The target is an ExbD/TolR family protein from Burkholderiales.

Target sequence: PKANGAPTQTPKQPLRLGLDAEGTLYLGDERITAEELATRAAAAAKTDPTTEVQLRADVKVPYGRVAELIGQLQAAGLSRIGFITSTAAPSR

Starting binder sequence: SREIEEKYFDKIVEALKKGKAVEAMEEFIKELSGGRPVREEQMEFFKHLQRNADREFAEYAKKVKDPEALEREAEDMVKTGMNIAKLVVAN

The predicted pose of the binder on its target:
């Protein structure tokens, strides 16, 4: 809905990541690239290395895709990662 | 958690080769948690992911017959799964 503004990722809010069955990566409701994630994760870690990441991953997500994403987050300095299984595409 | 990882590593590698990593990883994560309950949503995520690992290793083994390559792949996947389990327990 147009009345629901895009989520804003601030230093004291968790990074809401989505990973669908095809391996497509989302930050909040917006599709992002791996390069954009690296930039956003590094910035969050610089501001607050205890920033929580909430990863919503489709039940069918490939194992290697999840492993890649976790490695990228940890390399950027984020290690507080909560996991949620999803059977639906990330909300917009 | 290094000692617990060393205790379970070979067992989980052998289980993955038989398509049974889910149960072995569940035993590992429960001991790793030290008796603290793992949040149900995170345990469900971890178990679904390990089912995917079982499926994907089986697919790999259909294509790759070199025993050393199969062993290395299984070991790599188990190391990855153990690292994820540590994050699950920590959060």

All structures and binding effects described here were computed, not measured.

Mutating the binder's leucine 87 to phenylalanine was predicted to leave it binding the target less tightly. Leu87, in helix 4, lay against the target's Ile70 and Phe83. The ring kept these partners and also reached Gln74 and Ile81, so wider contact brought no benefit, perhaps because the site suited a smaller hydrophobic group. The starting design remained the running best.

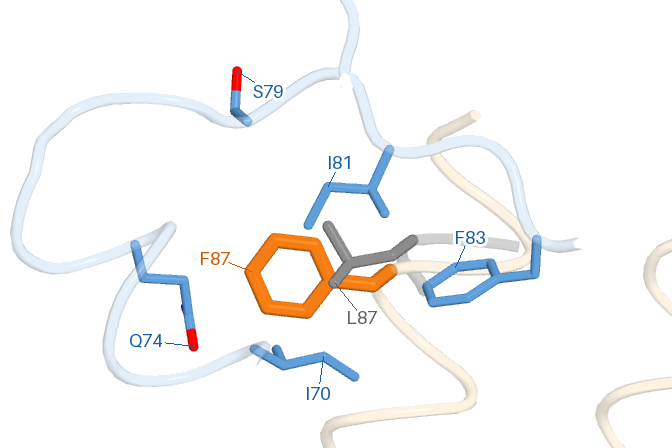
Leucine 87 to phenylalanine, with the old side chain in gray, the new one in orange, and target residues, including Ile70, Gln74, Ile81 and Phe83, in blue. Dashes in these pictures mark polar contacts in a single prediction; the description keeps to bonds found in a majority of the models.

With aspartate 76 changed to lysine, the binder ranked above the running best in predicted binding. Neither side chain at this helix 4 position made lasting contact with the target. Reversing the charge may have altered the binder's electrostatics, but the contacts did not explain the gain. This mutant became the running best.

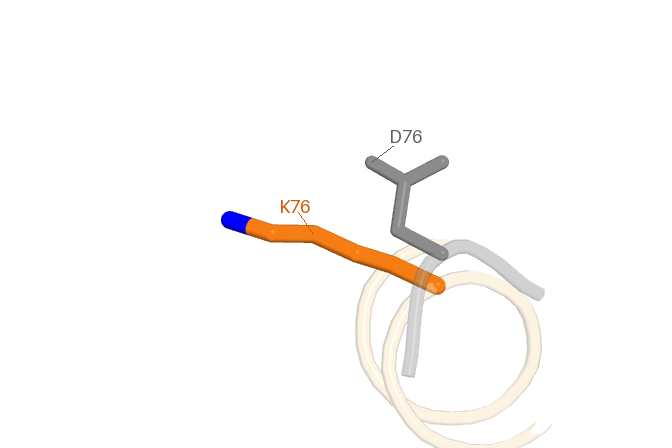
Aspartate 76 to lysine, with no target residue near enough to be drawn.

The mutant combining leucine 49 to histidine and glutamate 56 to aspartate was severely impaired in modelled binding. In helix 3, Leu49 had rested against the target's Tyr63 and Val66, while Glu56 met Pro62 and Tyr63 and hydrogen-bonded to the Tyr63 backbone. The mutant could not be placed reliably on the target. A polar ring in a hydrophobic site or a shortened acid could each have been responsible, and both were discarded.

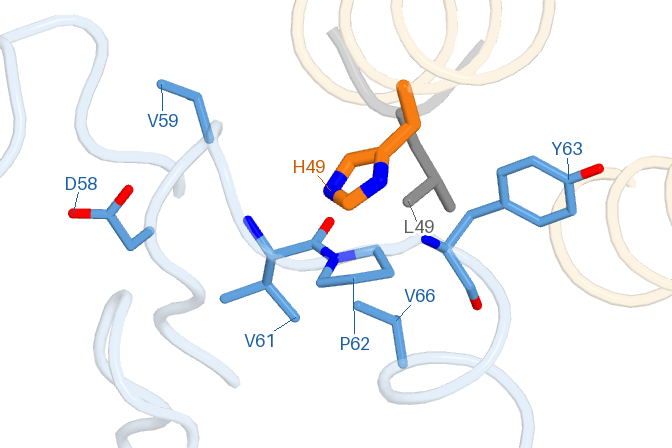
Leucine 49 to histidine, near target residues including Val61, Tyr63 and Val66.

Changing asparagine 52 to tyrosine and alanine 53 to valine likely made the binder far looser than the running best. Asn52, in helix 3, had hydrogen-bonded to the backbone of the target's loop at Val59 and Val61 and touched Lys60, while Ala53 sat against the target's Tyr63. No dependable bound arrangement emerged. Both replacements added bulk, suggesting crowding, although their effects could not be separated. Neither was kept.

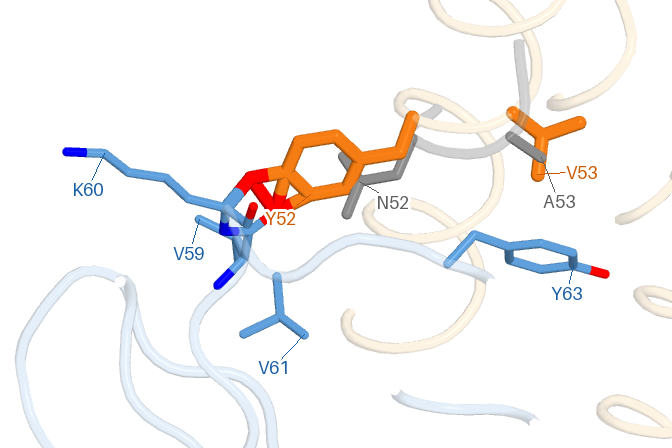
Asparagine 52 to tyrosine and alanine 53 to valine, beside the target's Val59, Lys60, Val61 and Tyr63.

For glutamine 50 to methionine, binding was expected to rise. Gln50, in helix 3, had only grazed the target's Tyr63, whereas methionine settled against it. A flexible, nonpolar chain suits an aromatic ring, and this plausibly outweighed the loss of contacts from the binder's Asn52 to Lys60 and Leu87 to Ile70. The mutation joined Lys76 in the running best.

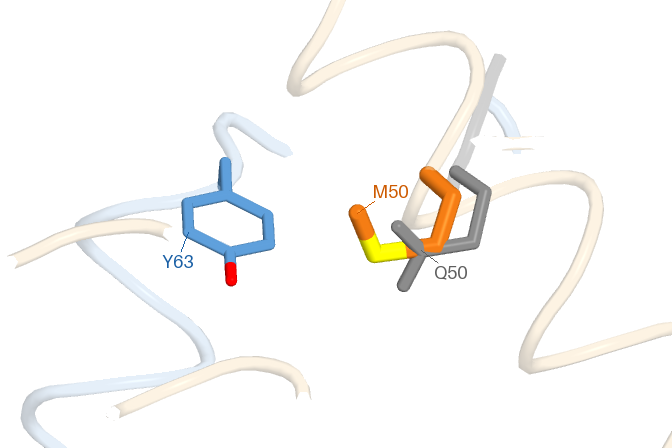
Glutamine 50 to methionine, beside the target's Tyr63.

When leucine 87 was changed to aspartate, the predicted interface became much weaker. Aspartate still touched the target's Phe83 and formed a hydrogen bond to Gln74, while the binder's Asn91 lost its packing against Ile81. The new bond probably could not repay the cost of stripping water from a charge in hydrophobic surroundings. Leucine was retained.

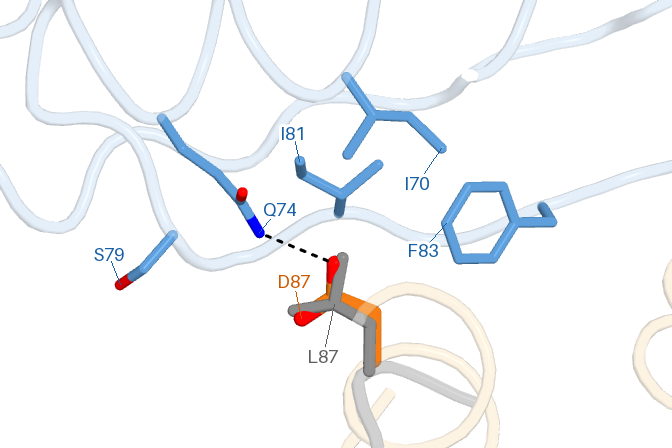
Leucine 87 to aspartate, among target residues including Ile70, Gln74 and Phe83.

Mutating histidine 48 to asparagine and threonine 80 to serine was predicted to leave the binder holding the target more tightly. In helix 3, Asn48 preserved histidine's contact with the target's Val59 and added a hydrogen bond to its backbone. In helix 4, Ser80 stayed against the target's Tyr63 but gave up Ala67, and the binder's Leu87 regained Ile70. The smaller side chains may have let the helices seat better, but neither mutation could be credited alone. Both entered the running best.

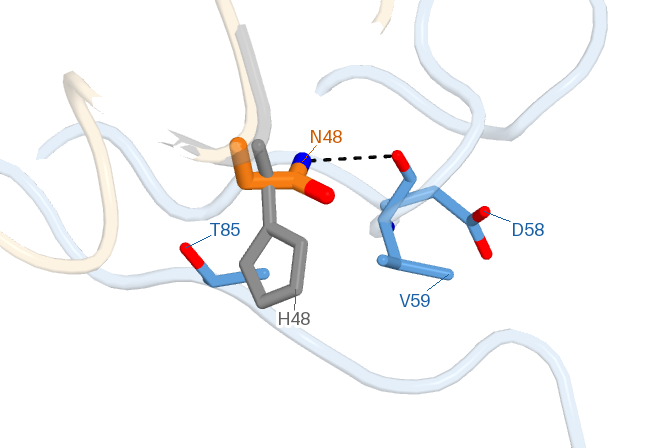
Histidine 48 to asparagine, near the target's Asp58, Val59 and Thr85.

With serine 80 changed to aspartate, the binder ranked alongside the running best in predicted binding. Aspartate kept the contact with the target's Tyr63 and restored the one with Ala67, and the binder's Asn91 gained a hydrogen bond to the Ser79 backbone. Position 80 apparently tolerated a small charged group, but the additions brought no clear advantage, so serine stayed.

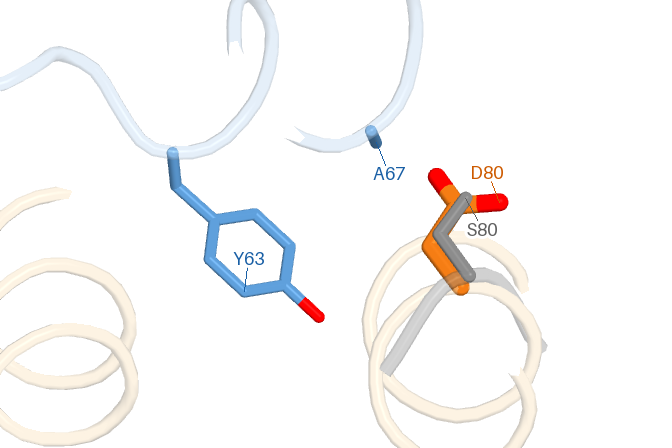
Serine 80 to aspartate, beside the target's Tyr63 and Ala67.

In modelled binding, the glutamine 42 to tryptophan mutant was essentially unchanged. Like glutamine, tryptophan at this helix 3 position touched the target's Phe83 and hydrogen-bonded to its backbone. It also reached Gly82, while the binder's Phe45 picked up Leu55, Ala57 and Val66. The preserved bond to the target's strand may have mattered more than the extra surface. The mutation was not adopted.

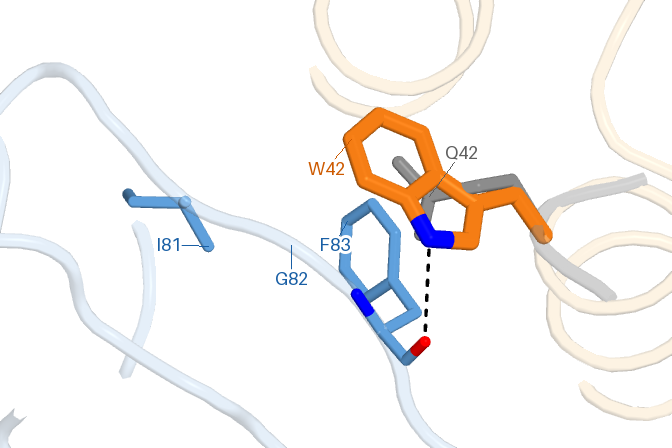
Glutamine 42 to tryptophan, next to the target's Ile81, Gly82 and Phe83.

Changing glutamate 41 to tyrosine likely made the binder neither tighter nor looser than the running best. Both side chains merely brushed the target's Phe83 from helix 3, so the position seemed too peripheral for an aromatic ring to help. Glutamate was kept.

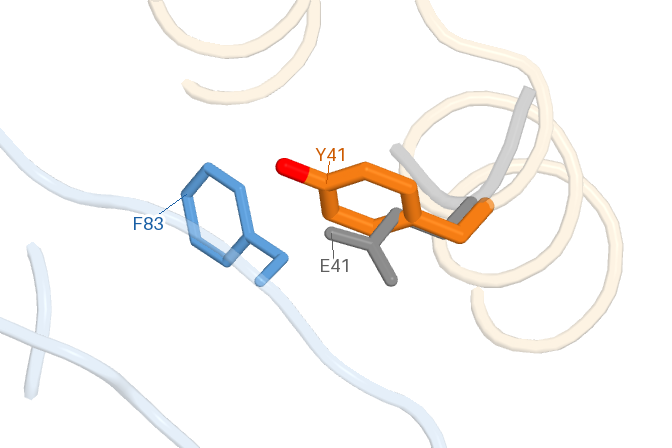
Glutamate 41 to tyrosine, near the target's Phe83.

For phenylalanine 45 to aspartate together with leucine 87 to isoleucine, binding was expected to fall sharply. Phe45, in helix 3, had lain against the target's Phe83. Aspartate touched Phe83, Ile84 and Thr85 and hydrogen-bonded to Thr85, while Ile87 exchanged the target's Ile70 and Phe83 for Ile81. Amid other shifts, the binder's Gln42 and Asn48 lost their bonds to the target backbone, and its Val88 left Phe83. Disrupted hydrophobic packing around Phe83 was a plausible cause, to which either mutation could have contributed. Neither was carried forward.

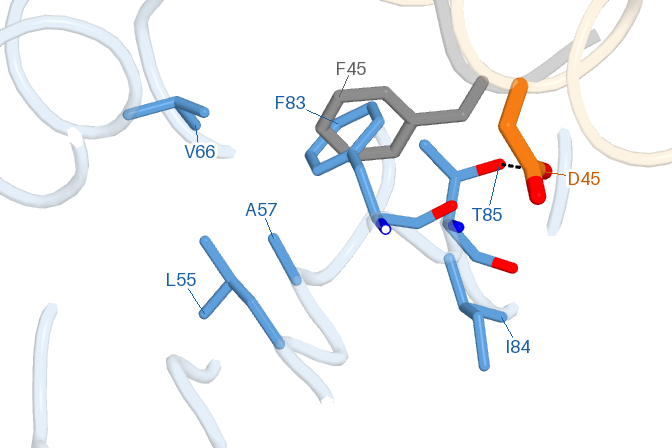
Phenylalanine 45 to aspartate, among target residues including Phe83, Ile84 and Thr85.

When asparagine 83 was changed to isoleucine, the predicted interface became neither stronger nor weaker. The binder's Asn83, in helix 4, had hydrogen-bonded to the target's Gln74. Isoleucine only skimmed Ile70 and Gln74, and the binder's Ser80 lost contact with Tyr63. The hydrogen bond thus appeared dispensable, but with nothing gained, asparagine stayed.

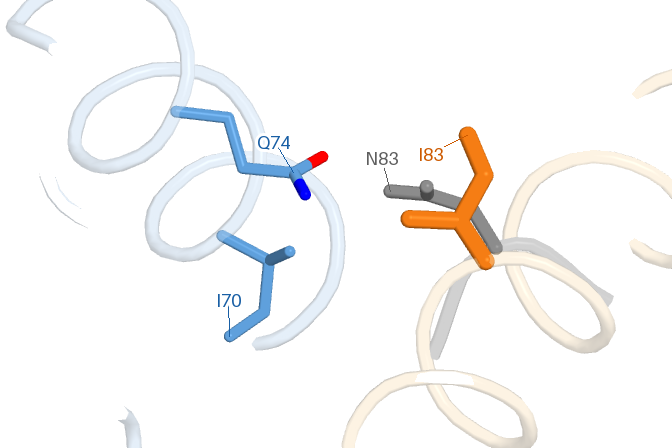
Asparagine 83 to isoleucine, beside the target's Ile70 and Gln74.

Mutating leucine 49 to lysine and glutamate 56 to alanine was predicted to leave the binder holding the target far less tightly. Lysine kept the target's Val66 and hydrogen-bonded to the backbone of Asp58 and Val61, but lost Tyr63. Ala56 had no lasting target contact, forfeiting glutamate's hold on Pro62 and Tyr63. New contacts from the binder's Asn52, Ile84 and Leu87 did not compensate. Both mutations withdrew support from Tyr63, which may explain the result, and both were dropped.

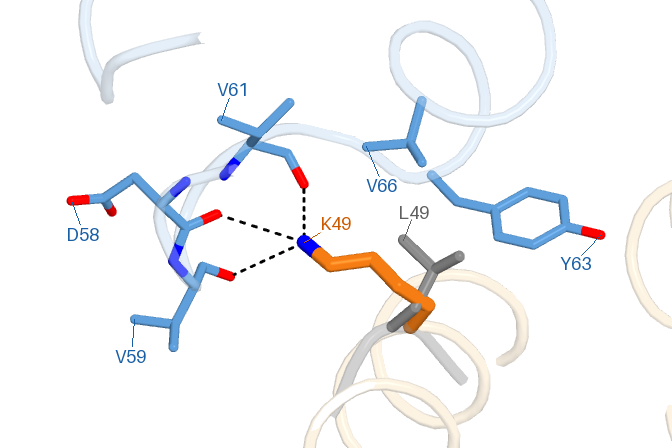
Leucine 49 to lysine, near target residues including Asp58, Val61, Tyr63 and Val66.

With leucine 49 changed to asparagine, the binder ranked below the running best in predicted binding. Asparagine touched the same target residues, Tyr63 and Val66, while the binder's Phe45 gained Val66 and its Leu87 lost Ile70. An amide resembles leucine in shape but is costlier to bury. Since this mutation stood alone, it supported a preference for hydrophobicity at position 49, consistent with the histidine and lysine double mutants. Leucine was retained.

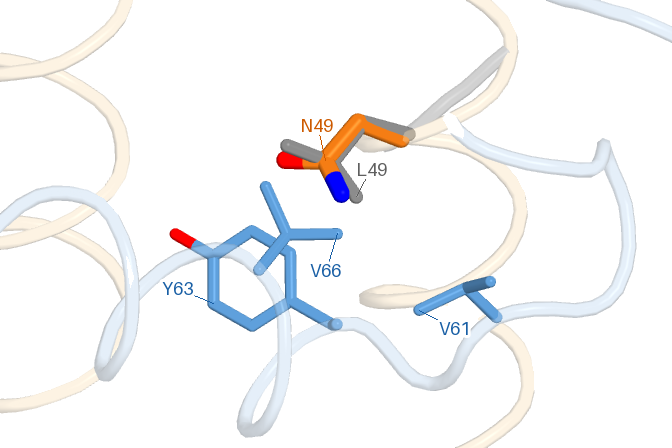
Leucine 49 to asparagine, beside the target's Val61, Tyr63 and Val66.

Modelled binding of the asparagine 83 to tyrosine mutant was about the same as that of the running best. The ring replaced the hydrogen bond to the target's Gln74 with packing against Ile70 and Gln74. The binder's Leu87 gained Ser79, and its Ser80 lost Tyr63. As with isoleucine, the position seemed indifferent to quite different chemistry, and the mutation was not kept.

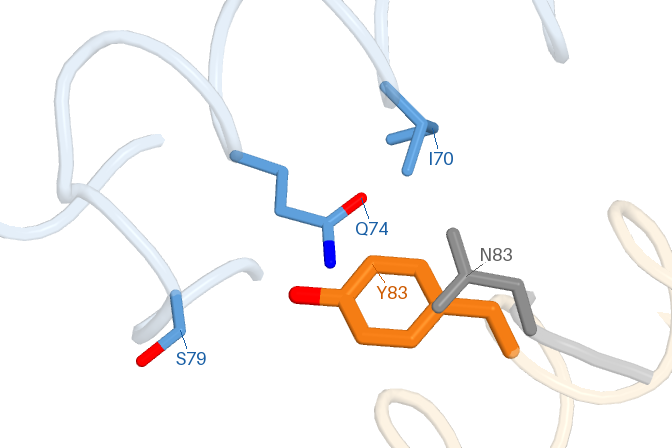
Asparagine 83 to tyrosine, near the target's Ile70, Gln74 and Ser79.

Changing asparagine 48 to alanine likely made the binder neither tighter nor looser than the running best. Alanine lost the hydrogen bond to the target's Val59 and scarcely reached that residue, while the backbone of the binder's Phe45 gained a bond to Thr85. This cast doubt on the Val59 bond as the source of the earlier gain, which may instead have come from removing histidine or introducing Ser80. Asparagine stayed.

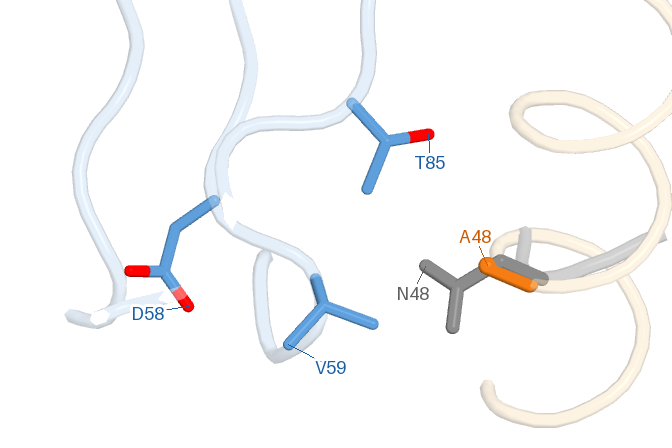
Asparagine 48 to alanine, near the target's Asp58, Val59 and Thr85.

For asparagine 52 to glutamine together with valine 88 to phenylalanine, binding was expected to drop steeply. Glutamine touched the target's Lys60, Pro62 and Tyr63 but lost the backbone hydrogen bonds to Val59 and Val61. In helix 4, Phe88 met the target's Phe83 as valine had, and among other shifts the binder's Leu87 lost Ile70. The longer amide may have overshot its partners, though the bulkier ring could also have been responsible. Both mutations were discarded.

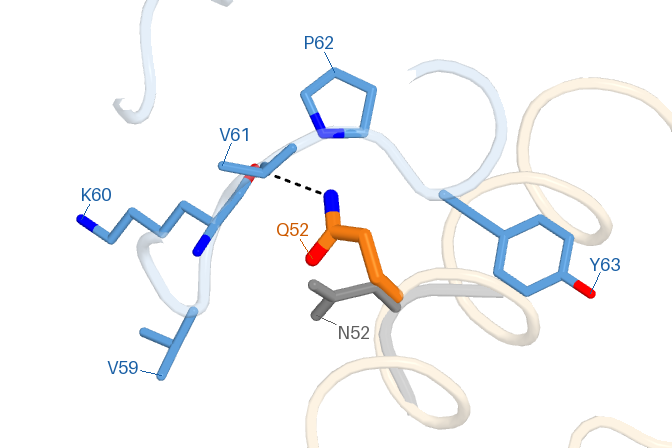
Asparagine 52 to glutamine, beside the target's Val59, Lys60, Val61, Pro62 and Tyr63.

When glutamate 44 was changed to leucine, the predicted interface held at about the same strength. Either side chain made only glancing contact with the target's Thr85 from helix 3, presumably leaving leucine little surface to bury. The running best was unchanged.

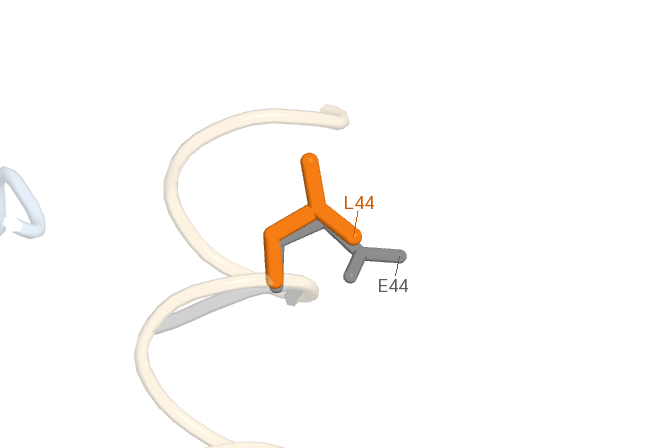
Glutamate 44 to leucine, with no target residue close enough to be shown.

Mutating alanine 53 to lysine and leucine 87 to phenylalanine was predicted to leave the binder holding the target much less tightly. Ala53 had sat against the target's Tyr63, and Leu87 against Ile70 and Phe83, but the mutant yielded no trustworthy complex. Phe87 alone had been unfavorable in the starting design, and a long, charged lysine beside Tyr63 may have compounded the loss. Neither mutation was kept.

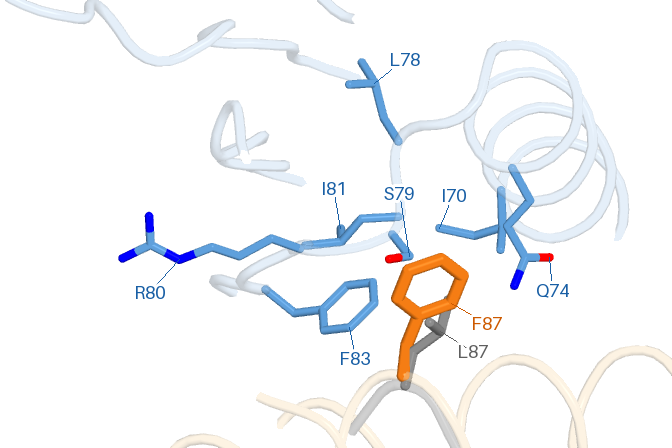
Leucine 87 to phenylalanine, with the mutant laid onto the earlier design's pose near target residues including Ile70, Ile81 and Phe83.

The best design overall carried histidine 48 to asparagine, glutamine 50 to methionine, aspartate 76 to lysine and threonine 80 to serine. Its predicted binding was far better than that of the starting design, and its interface was modelled with confidence.

Final binder sequence: SREIEEKYFDKIVEALKKGKAVEAMEEFIKELSGGRPVREEQMEFFKNLMRNADREFAEYAKKVKDPEALEREAEKMVKSGMNIAKLVVAN

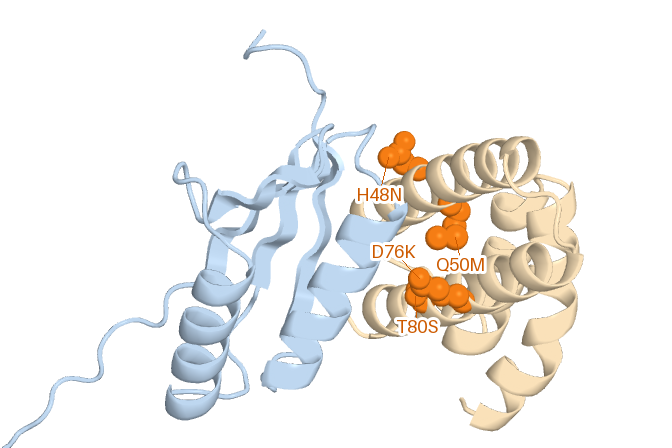
The final complex, with the target in pale blue, the binder in pale orange, and side chains that differ from the start as orange spheres.

For this target, the predictions favored a binder whose helices 3 and 4 enclosed Tyr63 and covered the hydrophobic surface of Val66, Ile70 and Phe83. Around Tyr63, they favored nonpolar side chains at binder positions 49 and 50, leucine and methionine respectively, and a small one at 80, with backbone hydrogen bonds from Met77 and Gly81. Toward the target's Ile70 and Phe83, they favored leucine at 87, accompanied by the binder's hydrophobic Phe45, Ile84 and Val88. The binder's Gln42, Asn52 and Glu56 bonded to the target backbone. Keeping Phe45, Asn52, Ala53, Glu56 and Val88 appeared prudent, although each was changed only in double mutants.

Lysine was favored over aspartate at binder position 76 without steady target contact, whereas positions 41, 42, 44, 48 and 83 accepted substitutions with little predicted effect. The predictions argued against polar or charged groups at 49, charge or an aromatic ring at 87 and, less certainly, added bulk at 52 and 53. Extra contacts and hydrogen bonds were not in themselves favored, particularly when they came at the expense of hydrophobic packing.